# Side-chain swaps in a nanobody against a TorD/DmsD family chaperone

The target is a TorD/DmsD family molecular chaperone from Eggerthellaceae.

Target sequence: MNEERIEELEGAASLYAFLSSVFLTLPDKEFLDSLASLDPEPTESAGYNAIVAYARDIAGQDHEEALMELARDRARLMRGANNEGMEPPYESLYVKAGTQSNIMNGSINRFFADAGFAKSSEVKDAPEQLGVEINFAATLMQHEAVALREDDAESAGYWREMRERFREQHLGRWAHAYAKAMHEHANTKFYQGVALLIEEAV

Starting nanobody, numbered sequentially along the chain: QVQLVESGGGLVQPGGSLRLSCAASRSINVFSIVGWYRQAPGKERESVASHFGRFLTIYADSVKGRFTISRDNAKNTVYLQMNSLKPEDTAVYYCTTRLSIGGVRSWGQGTQVTVSS

Folding the sequences together gives this model.
Amino acid sequence: MNEERIEELEGAASLYAFLSSVFLTLPDKEFLDSLASLDPEPTESAGYNAIVAYARDIAGQDHEEALMELARDRARLMRGANNEGMEPPYESLYVKAGTQSNIMNGSINRFFADAGFAKSSEVKDAPEQLGVEINFAATLMQHEAVALREDDAESAGYWREMRERFREQHLGRWAHAYAKAMHEHANTKFYQGVALLIEEAV
Amino acid sequence: QVQLVESGGGLVQPGGSLRLSCAASRSINVFSIVGWYRQAPGKERESVASHFGRFLTIYADSVKGRFTISRDNAKNTVYLQMNSLKPEDTAVYYCTTRLSIGGVRSWGQGTQVTVSS
Repeated sequence: MNEERIEELEGAASLYAFLSSVFLTLPDKEFLDSLASLDPEPTESAGYNAIVAYARDIAGQDHEEALMELARDRARLMRGANNEGMEPPYESLYVKAGTQSNIMNGSINRFFADAGFAKSSEVKDAPEQLGVEINFAATLMQHEAVALREDDAESAGYWREMRERFREQHLGRWAHAYAKAMHEHANTKFYQGVALLIEEAV
Repeated sequence: QVQLVESGGGLVQPGGSLRLSCAASRSINVFSIVGWYRQAPGKERESVASHFGRFLTIYADSVKGRFTISRDNAKNTVYLQMNSLKPEDTAVYYCTTRLSIGGVRSWGQGTQVTVSS
């Protein structure tokens, strides 16, 4: 159907897969090594540029020290034990007072059921956690791209509409608010760059 | 452009296993998409598996639970572990990748898998 559309969806899914992994697991040595292979040329993306700059800054460092720094910063950001304006990355804490976590997770689980989506067994995080929501959105993007590549317009429309509804009802309501707080509170260029990428692409 | 070379295909009995490998000529990183497609005689090419990272892997329904895609970024290699093979899995299997956001998707030349007594 649309080679340009497929390329956009797969690019977005790739970026979302990166972002979700940041929220679902700790960086390890393999992750840091992978950053060294990123294209160093400046781009229009401030978030990407910040991550590349971080990769350059640590290239001469002991990986153990870099990993400890990232783990410490991540722990702060994920717990939200900071000042006013930063909560842990859970949708119910950002959308408005009165929305209970169980009601929020129930709504998201309905989307998962409709999509036939199951979290990886390694993921213990609640459905409303930012990494989980981004992971689900990326899954929908890839299903849409596969359907388009197979010339199945009906299935592609199904996935697109679900992705749009999920953004409207969930991910898009709060991701930028969390990212803004994350950018303000992150201690590393890495997590500052992650926050910028969320604002740019999510 | 990246060059992709598949290996590991062959003849196997129903219920057997094969492991396909795909060597990439350039680095695979955290933004790379890797995948496998297949094409049986007289049929259109179909997606088998796509791997975006640890938490984003998509399988065709017909292979879910039997096939596993993985990657070793240090070796620039993508794998497809195929278990419980059926005659319906007979096809040419193609490796595919897009190494960067906005990059061009590349395809391998394919490797034949035949599941037969």

All structures and binding effects described here are computed, and none is measured.

1. Swapping Leu56 to Glu in CDR2 gives a variant that is expected to be a stronger binder than the starting design. Leucine lies against target Ala17, Ala138 and Thr139, whereas glutamate rests on Asn135, a polar neighbour that plausibly suits it. Nearby, binder Arg54 moves its salt bridge from target Glu122 to Asp28, so the gain may partly reflect a resettled loop. This variant becomes the parent, the design on which further swaps are made.

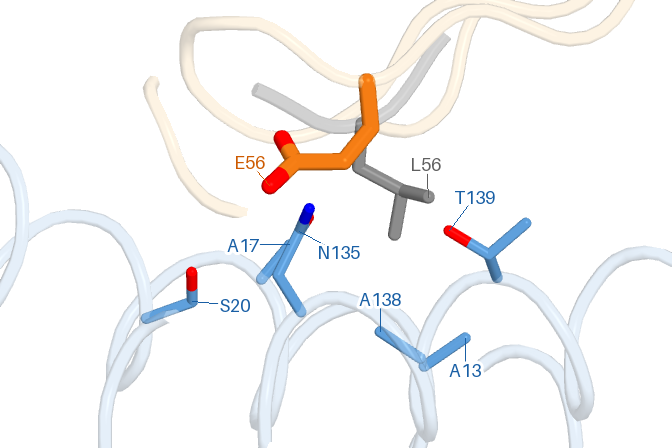
Leu56 to Glu near target Ala17, Asn135, Ala138 and Thr139, with the old side chain gray, the new one orange and target residues blue. In every panel, a dashed line is a polar contact in that particular model; the text goes by what most predictions agree on, which may be fewer bonds.

2. With Phe52 to Asp in CDR2, the nanobody is far less likely to bind, by the model. The parent's ring covers target Ala17, Ala138, Thr139 and Gln142, but the variant has no reliable placement. A short, charged side chain probably cannot replace a ring over this uncharged helical surface. Phe52 stays.

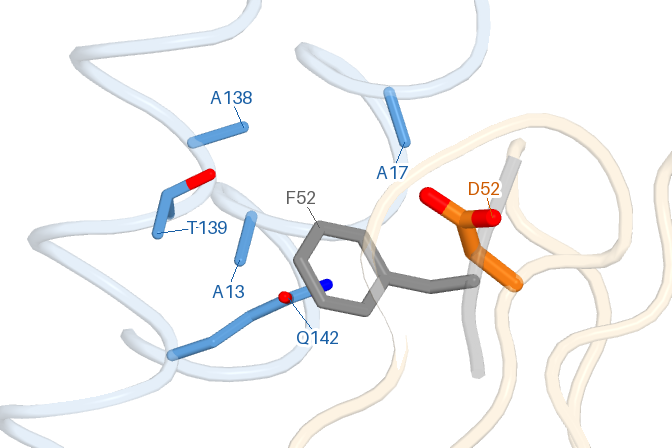
Phe52 to Asp beside target Ala17, Ala138, Thr139 and Gln142.

3. Ile33 to Leu in CDR1, Glu56 to Tyr in CDR2 and Gly103 to Glu in CDR3 together give what is expected to be a weaker binder. Leu33 only grazes target Glu10 and Ser14, which isoleucine sits against. Tyr56 lies on Thr139 instead of Asn135, and Glu103 finds no lasting partner. No single swap can be blamed, and the parent is retained.

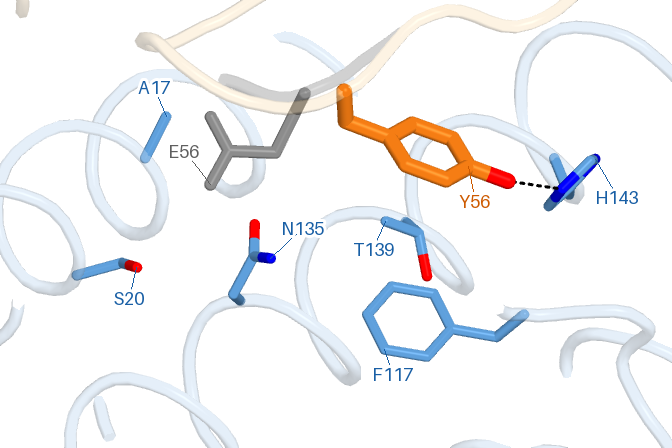
Glu56 to Tyr near target Phe117, Asn135 and Thr139.

4. The variant combining Ile33 to Leu, Phe52 to Tyr and Phe55 to Leu is expected to bind much more weakly. Tyr52 keeps target Ala17 and Gln142 but leaves Ala138 and Thr139. Leu55, in CDR2, gives up the ring's contacts with the target loop residues Thr25, Ser120 and Glu122, while Leu33 holds only Ser14. The nanobody shifts, possibly because CDR2 fits less closely, and the swaps are discarded.

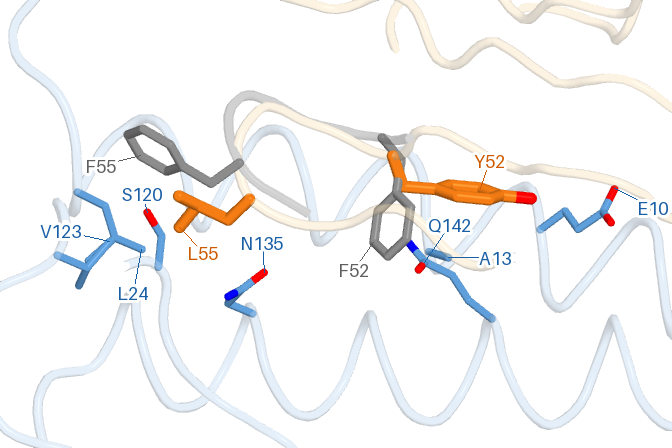
Phe52 to Tyr and Phe55 to Leu among target Leu24, Ser120, Asn135 and Gln142.

5. Phe55 to Gln, with Arg98 to Tyr and Ile101 to Tyr in CDR3, makes binding far less likely, by the model. In the parent, Arg98 forms a salt bridge with target Glu7, Ile101 touches Leu15 and Phe55 lies on the target's loops. The variant cannot be placed with confidence, so the cost of each change is unresolved. The parent stands.

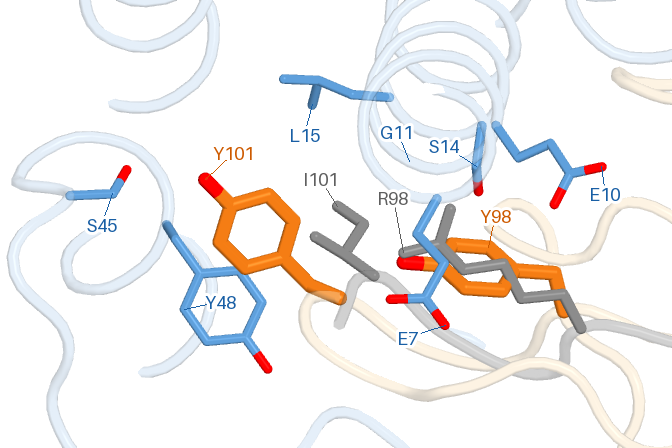
Ile101 to Tyr and Arg98 to Tyr near target Glu7, Glu10, Leu15 and Tyr48.

6. Phe55 to Gln, Ile58 to Thr and Arg105 to His yield what is expected to be a much weaker binder. Gln55 merely brushes the target, and the smaller Thr58 in CDR2 loses isoleucine's hold on target Gln142 and His143. His105, in CDR3, lacks arginine's salt bridge to target Glu10. Contacts thin out at every swapped position and the binding orientation shifts. Nothing is carried forward.

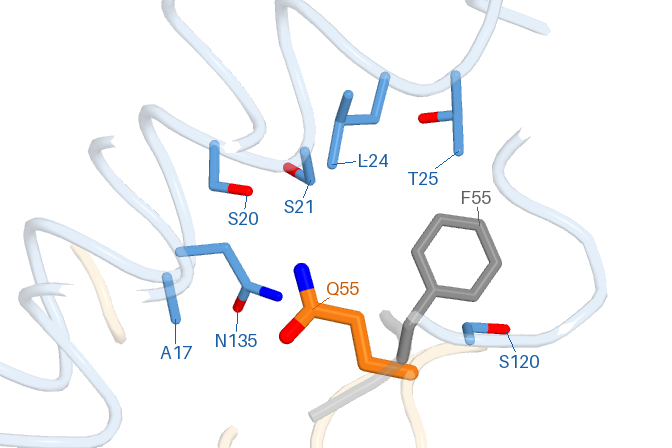
Phe55 to Gln near target Ser21, Leu24, Thr25 and Ser120.

7. Combining Asn29 to Ser and Phe31 to Met in CDR1 with Phe52 to Tyr leaves the nanobody less likely to bind, by the model. It docks differently: Ser29 moves from target Ser34 and Ser37 to Glu30 and Phe31, and Met31 leaves target Phe18 and Leu38 for Ser21, Val22, Pro27 and Phe31. Tyr52 gains a hydrogen bond to target Gln142 but again loses Ala138 and Thr139. The new contacts apparently do not compensate, and the parent is kept.

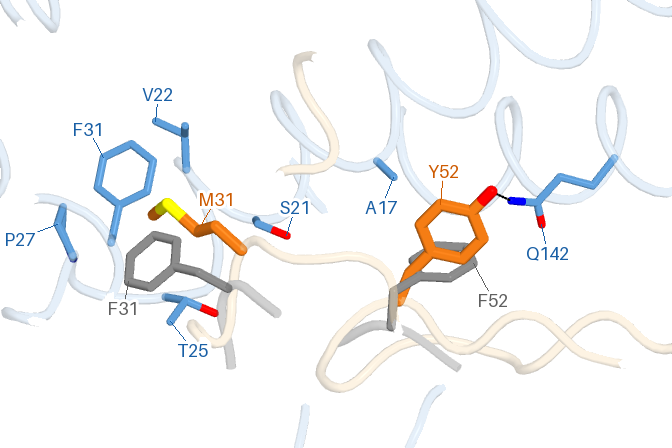
Phe31 to Met and Phe52 to Tyr near target Val22, Pro27, Phe31 and Gln142, with the old binder laid onto the new pose.

8. On its own, Arg98 to His is expected to weaken binding greatly. Histidine still touches target Glu10 but loses both the salt bridge to Glu7 and the hydrogen bond to its backbone. Being shorter and mostly uncharged, it is probably a poor partner for this acidic stretch of helix. Arg98 remains.

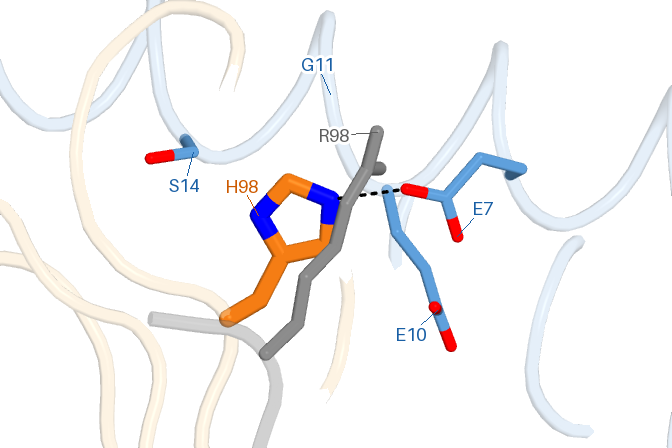
Arg98 to His beside target Glu7, Glu10, Gly11 and Ser14.

9. The single swap Asn29 to Ser makes the variant far less likely to bind, by the model. Serine stays against target Ser34 but loses the hydrogen bond to Ser37, and binder Val30 slips off target Phe18 and Ser34. The longer amide may help position CDR1. The cost depends on context, however, since variant 7 carries the same swap in another orientation and suffers less. The parent keeps Asn29.

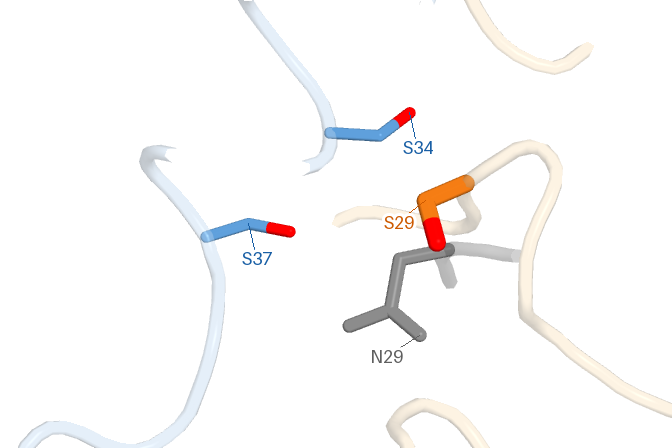
Asn29 to Ser beside target Ser34 and Ser37.

10. A much weaker binder is expected when Asn29 to His is paired with Arg105 to His. These swaps replace the hydrogen-bonding partner of target Ser37 and the salt-bridge partner of Glu10. No dependable complex emerges, so the contacts cannot show which matters more. Neither is adopted.

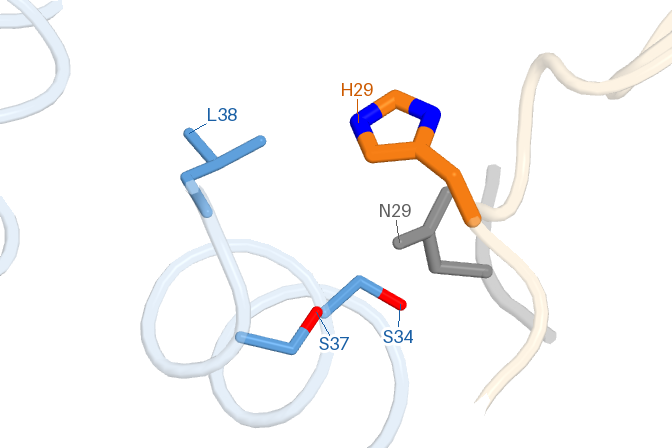
Asn29 to His near target Ser34, Ser37 and Leu38, with the variant laid onto the parent's pose.

11. With Phe31 to Gln and Ser32 to Gly in CDR1, plus Ile58 to Gln, binding is far less likely, by the model. The variant's position on the target is uncertain. In the parent, binder Phe31 lies on target Phe18 and Leu38, Ile58 lies on Gln142 and His143, and Ser32 hardly reaches Ser14. Making both hydrophobic residues polar is a plausible cause, although glycine could also loosen the loop. The parent is unchanged.

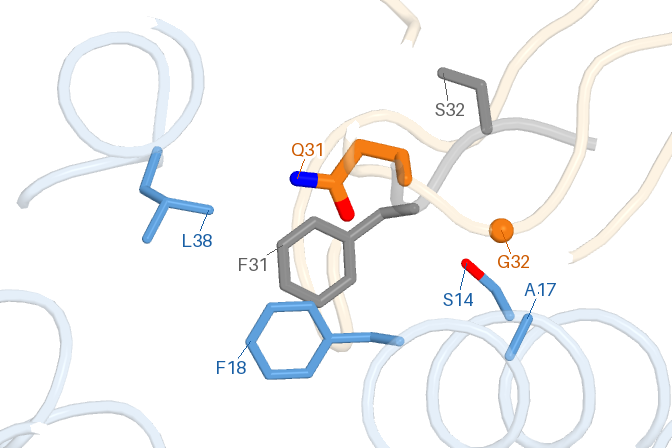
Phe31 to Gln and Ser32 to Gly near target Ser14, Phe18 and Leu38.

12. Ile33 to Ser together with Ile101 to Pro is expected to make a stronger binder. Ile101 touches only target Leu15, whereas proline also reaches Phe18 and Leu38. Ser33 withdraws from target Glu10 and just skims Ser14, while binder Phe31 gains contact with the target's own Phe31. Proline's compact ring may seat CDR3 more fully on this hydrophobic patch, but the swaps are not tested apart. Both enter the new parent.

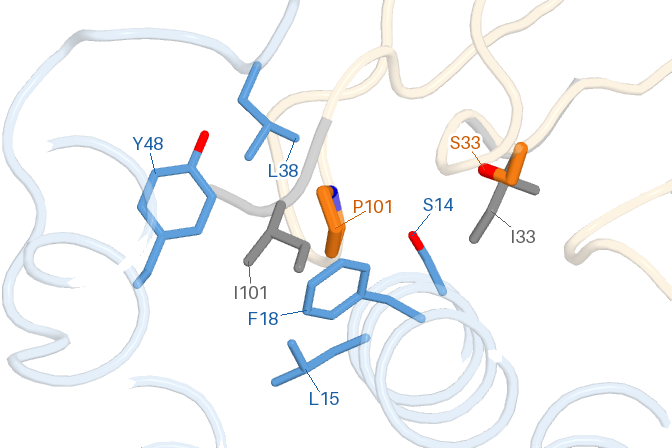
Ile101 to Pro and Ile33 to Ser near target Ser14, Leu15, Phe18 and Leu38, with the old binder laid onto the new pose.

13. Phe55 to Tyr, accompanied by Ser100 to Gly in CDR3, produces a variant that is far less likely to bind, by the model. Tyr55 keeps target Ser120 and Val123 but loses Leu24, Thr25 and Glu122. Gly100 lacks serine's hydrogen bonds to target Tyr48 and the Asp39 backbone. Either the added hydroxyl at 55 or the missing one at 100 could be responsible, and both swaps are dropped.

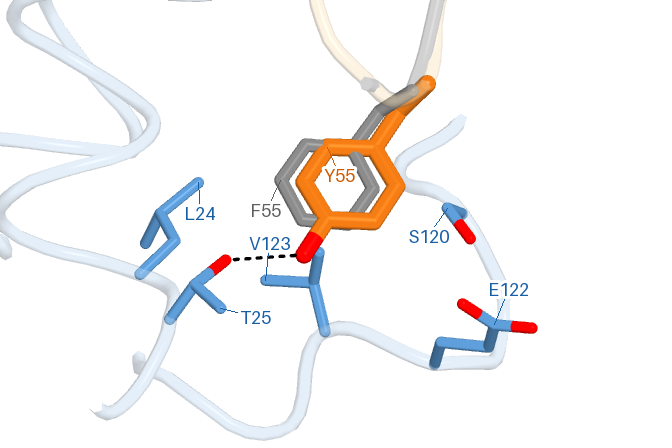
Phe55 to Tyr among target Leu24, Thr25, Ser120, Glu122 and Val123.

14. The CDR1 pair Ser27 to Gly and Phe31 to Arg is expected to bind far more weakly than the parent. Position 27 scarcely meets target Ser37 with either residue. Arg31 forms hydrogen bonds to target Thr25 and the Leu26 backbone, but abandons Phe18, Ser34, Leu35 and Leu38. These polar bonds seem a poor exchange for hydrophobic packing, though an effect of glycine is not excluded. The parent is retained.

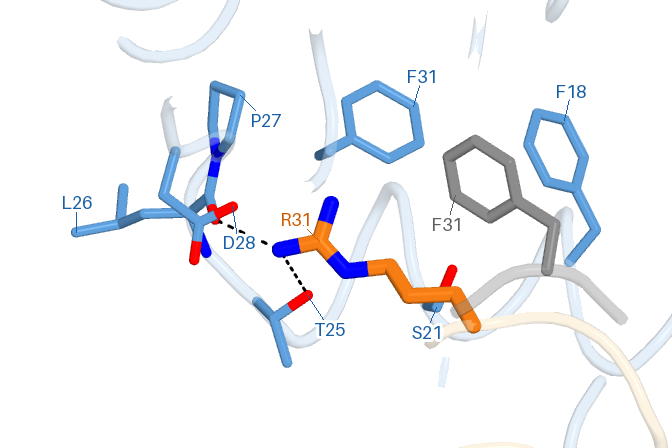
Phe31 to Arg near target Phe18, Thr25, Leu26 and Phe31.

15. Glu56 to Arg alone leaves the nanobody much less likely to bind, by the model. In the current parent, glutamate hydrogen-bonds to target Asn135 and also lies against Thr139, whereas the arginine variant has no well-defined docking position. Polarity alone is therefore insufficient here, and arginine's length or opposite charge may be at fault. Glu56 stays.

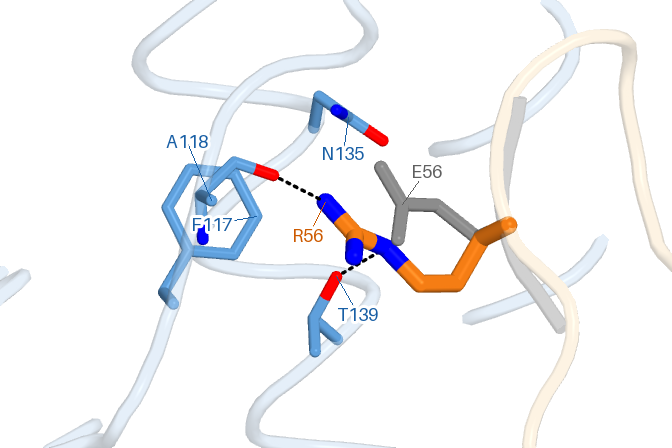
Glu56 to Arg near target Phe117, Asn135 and Thr139.

16. Ser27 to Gly, Phe31 to Tyr and Phe52 to Ser give a variant expected to be a much weaker binder. Gly27 remains peripheral, and Tyr31 retains target Phe18 and Phe31 but loses Ser34, Leu35 and Leu38. Ser52 only brushes target Ala17, vacating Ala13, Ala138, Thr139 and Gln142. The result agrees with variant 2 in suggesting that position 52 needs its ring, although the CDR1 swaps may contribute. None is kept.

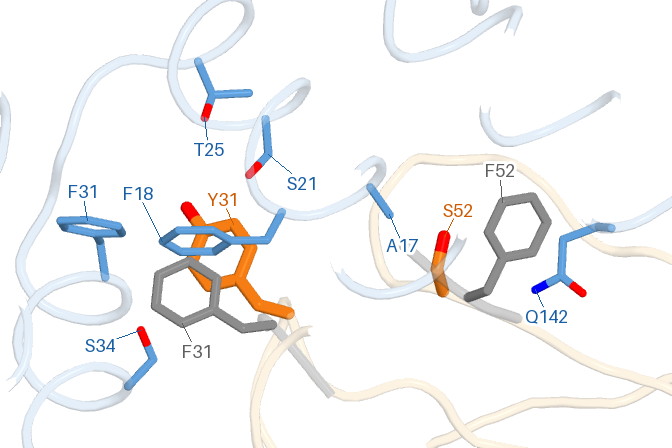
Phe31 to Tyr and Phe52 to Ser near target Ala17, Phe18, Phe31 and Gln142.

17. Binding becomes far less likely, by the model, with Arg98 to Asn, Ser100 to Ala and Gly102 to Ser in CDR3. Asn98 makes a backbone hydrogen bond to target Ser14 but loses the salt bridge to Glu7. Ala100 cannot supply serine's hydrogen bonds to target Tyr48 and Asp39, and Ser102 loses glycine's backbone bond to Ser14. The loop appears to shed much of its polar anchoring, and the parent stands.

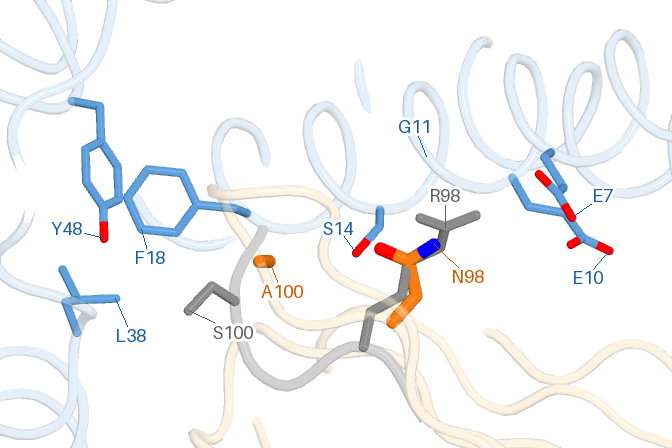
Arg98 to Asn and Ser100 to Ala near target Glu7, Ser14, Phe18 and Tyr48.

18. Val30 to Asn in CDR1, Ser50 to Met in CDR2 and Arg105 to Val in CDR3 together are expected to strengthen binding. Asn30 sits only loosely by target Asp28 and Glu30, while binder Ser27 and Asn29 gain hydrogen bonds to target Glu30 and Ser34, respectively. Met50 lies against target Gln142 in place of a hydrogen bond. Val105 makes no steady contact, giving up salt bridges to target Glu7 and Glu10 but also removing a positive charge near Arg149. That relief may help, but the mixed contacts do not identify a cause. All three swaps are kept.

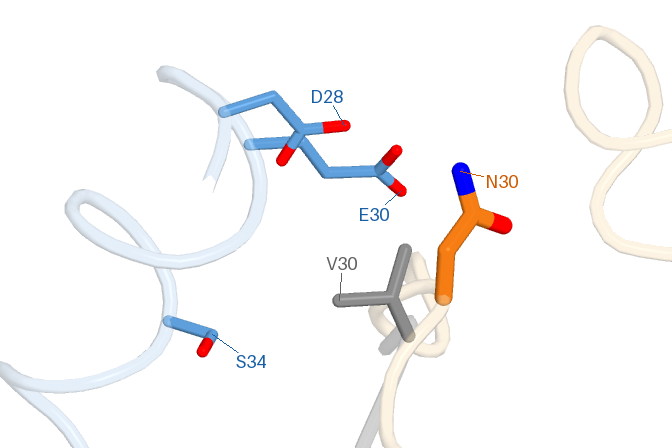
Val30 to Asn beside target Asp28, Glu30 and Ser34.

Variant 18 is the best design overall, carrying Val30 to Asn, Ile33 to Ser, Ser50 to Met, Leu56 to Glu, Ile101 to Pro and Arg105 to Val. Its interface is confidently modelled, and it is expected to be a far stronger binder than the starting nanobody.

Final sequence: QVQLVESGGGLVQPGGSLRLSCAASRSINNFSSVGWYRQAPGKERESVAMHFGRFETIYADSVKGRFTISRDNAKNTVYLQMNSLKPEDTAVYYCTTRLSPGGVVSWGQGTQVTVSS

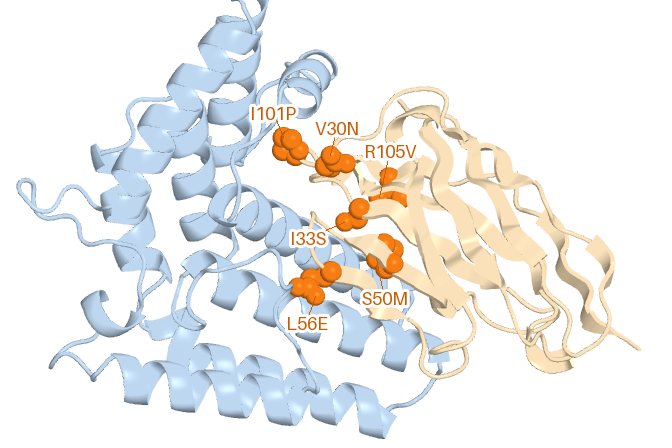
The final complex, with the target pale blue, the binder pale orange and side chains that differ from the start as orange spheres.

Against this target, the predictions favor hydrophobic rings at the main packing sites. Binder Phe31 and Pro101 share the patch around target Phe18 and Phe31, with proline extending to Leu35, Leu38 and Tyr48. In CDR2, Phe52 covers target Ala17, Ala138, Thr139 and Gln142, Phe55 meets the loops at Leu24, Thr25 and Val123, and Met50 and Ile58 add nonpolar contact around Gln142.

Around these sites, the predictions favor particular polar residues: glutamate at 56 facing target Asn135, asparagine at 29 near Ser34 and Ser37, and arginine at 98 along the helix bearing Glu7. Single swaps support each, although Arg98 finally rests on target Gly11 and Ser14 without its salt bridge. The serines at 33 and 100 are supported only by combined swaps, and position 105 can do without a positive charge.

The clearest choices to avoid are aspartate at 52, arginine at 56, histidine at 98 and serine at 29. Every variant replacing binder Phe31, Phe52 or Phe55, even with tyrosine, is also predicted to bind less well, though mostly in the company of other swaps.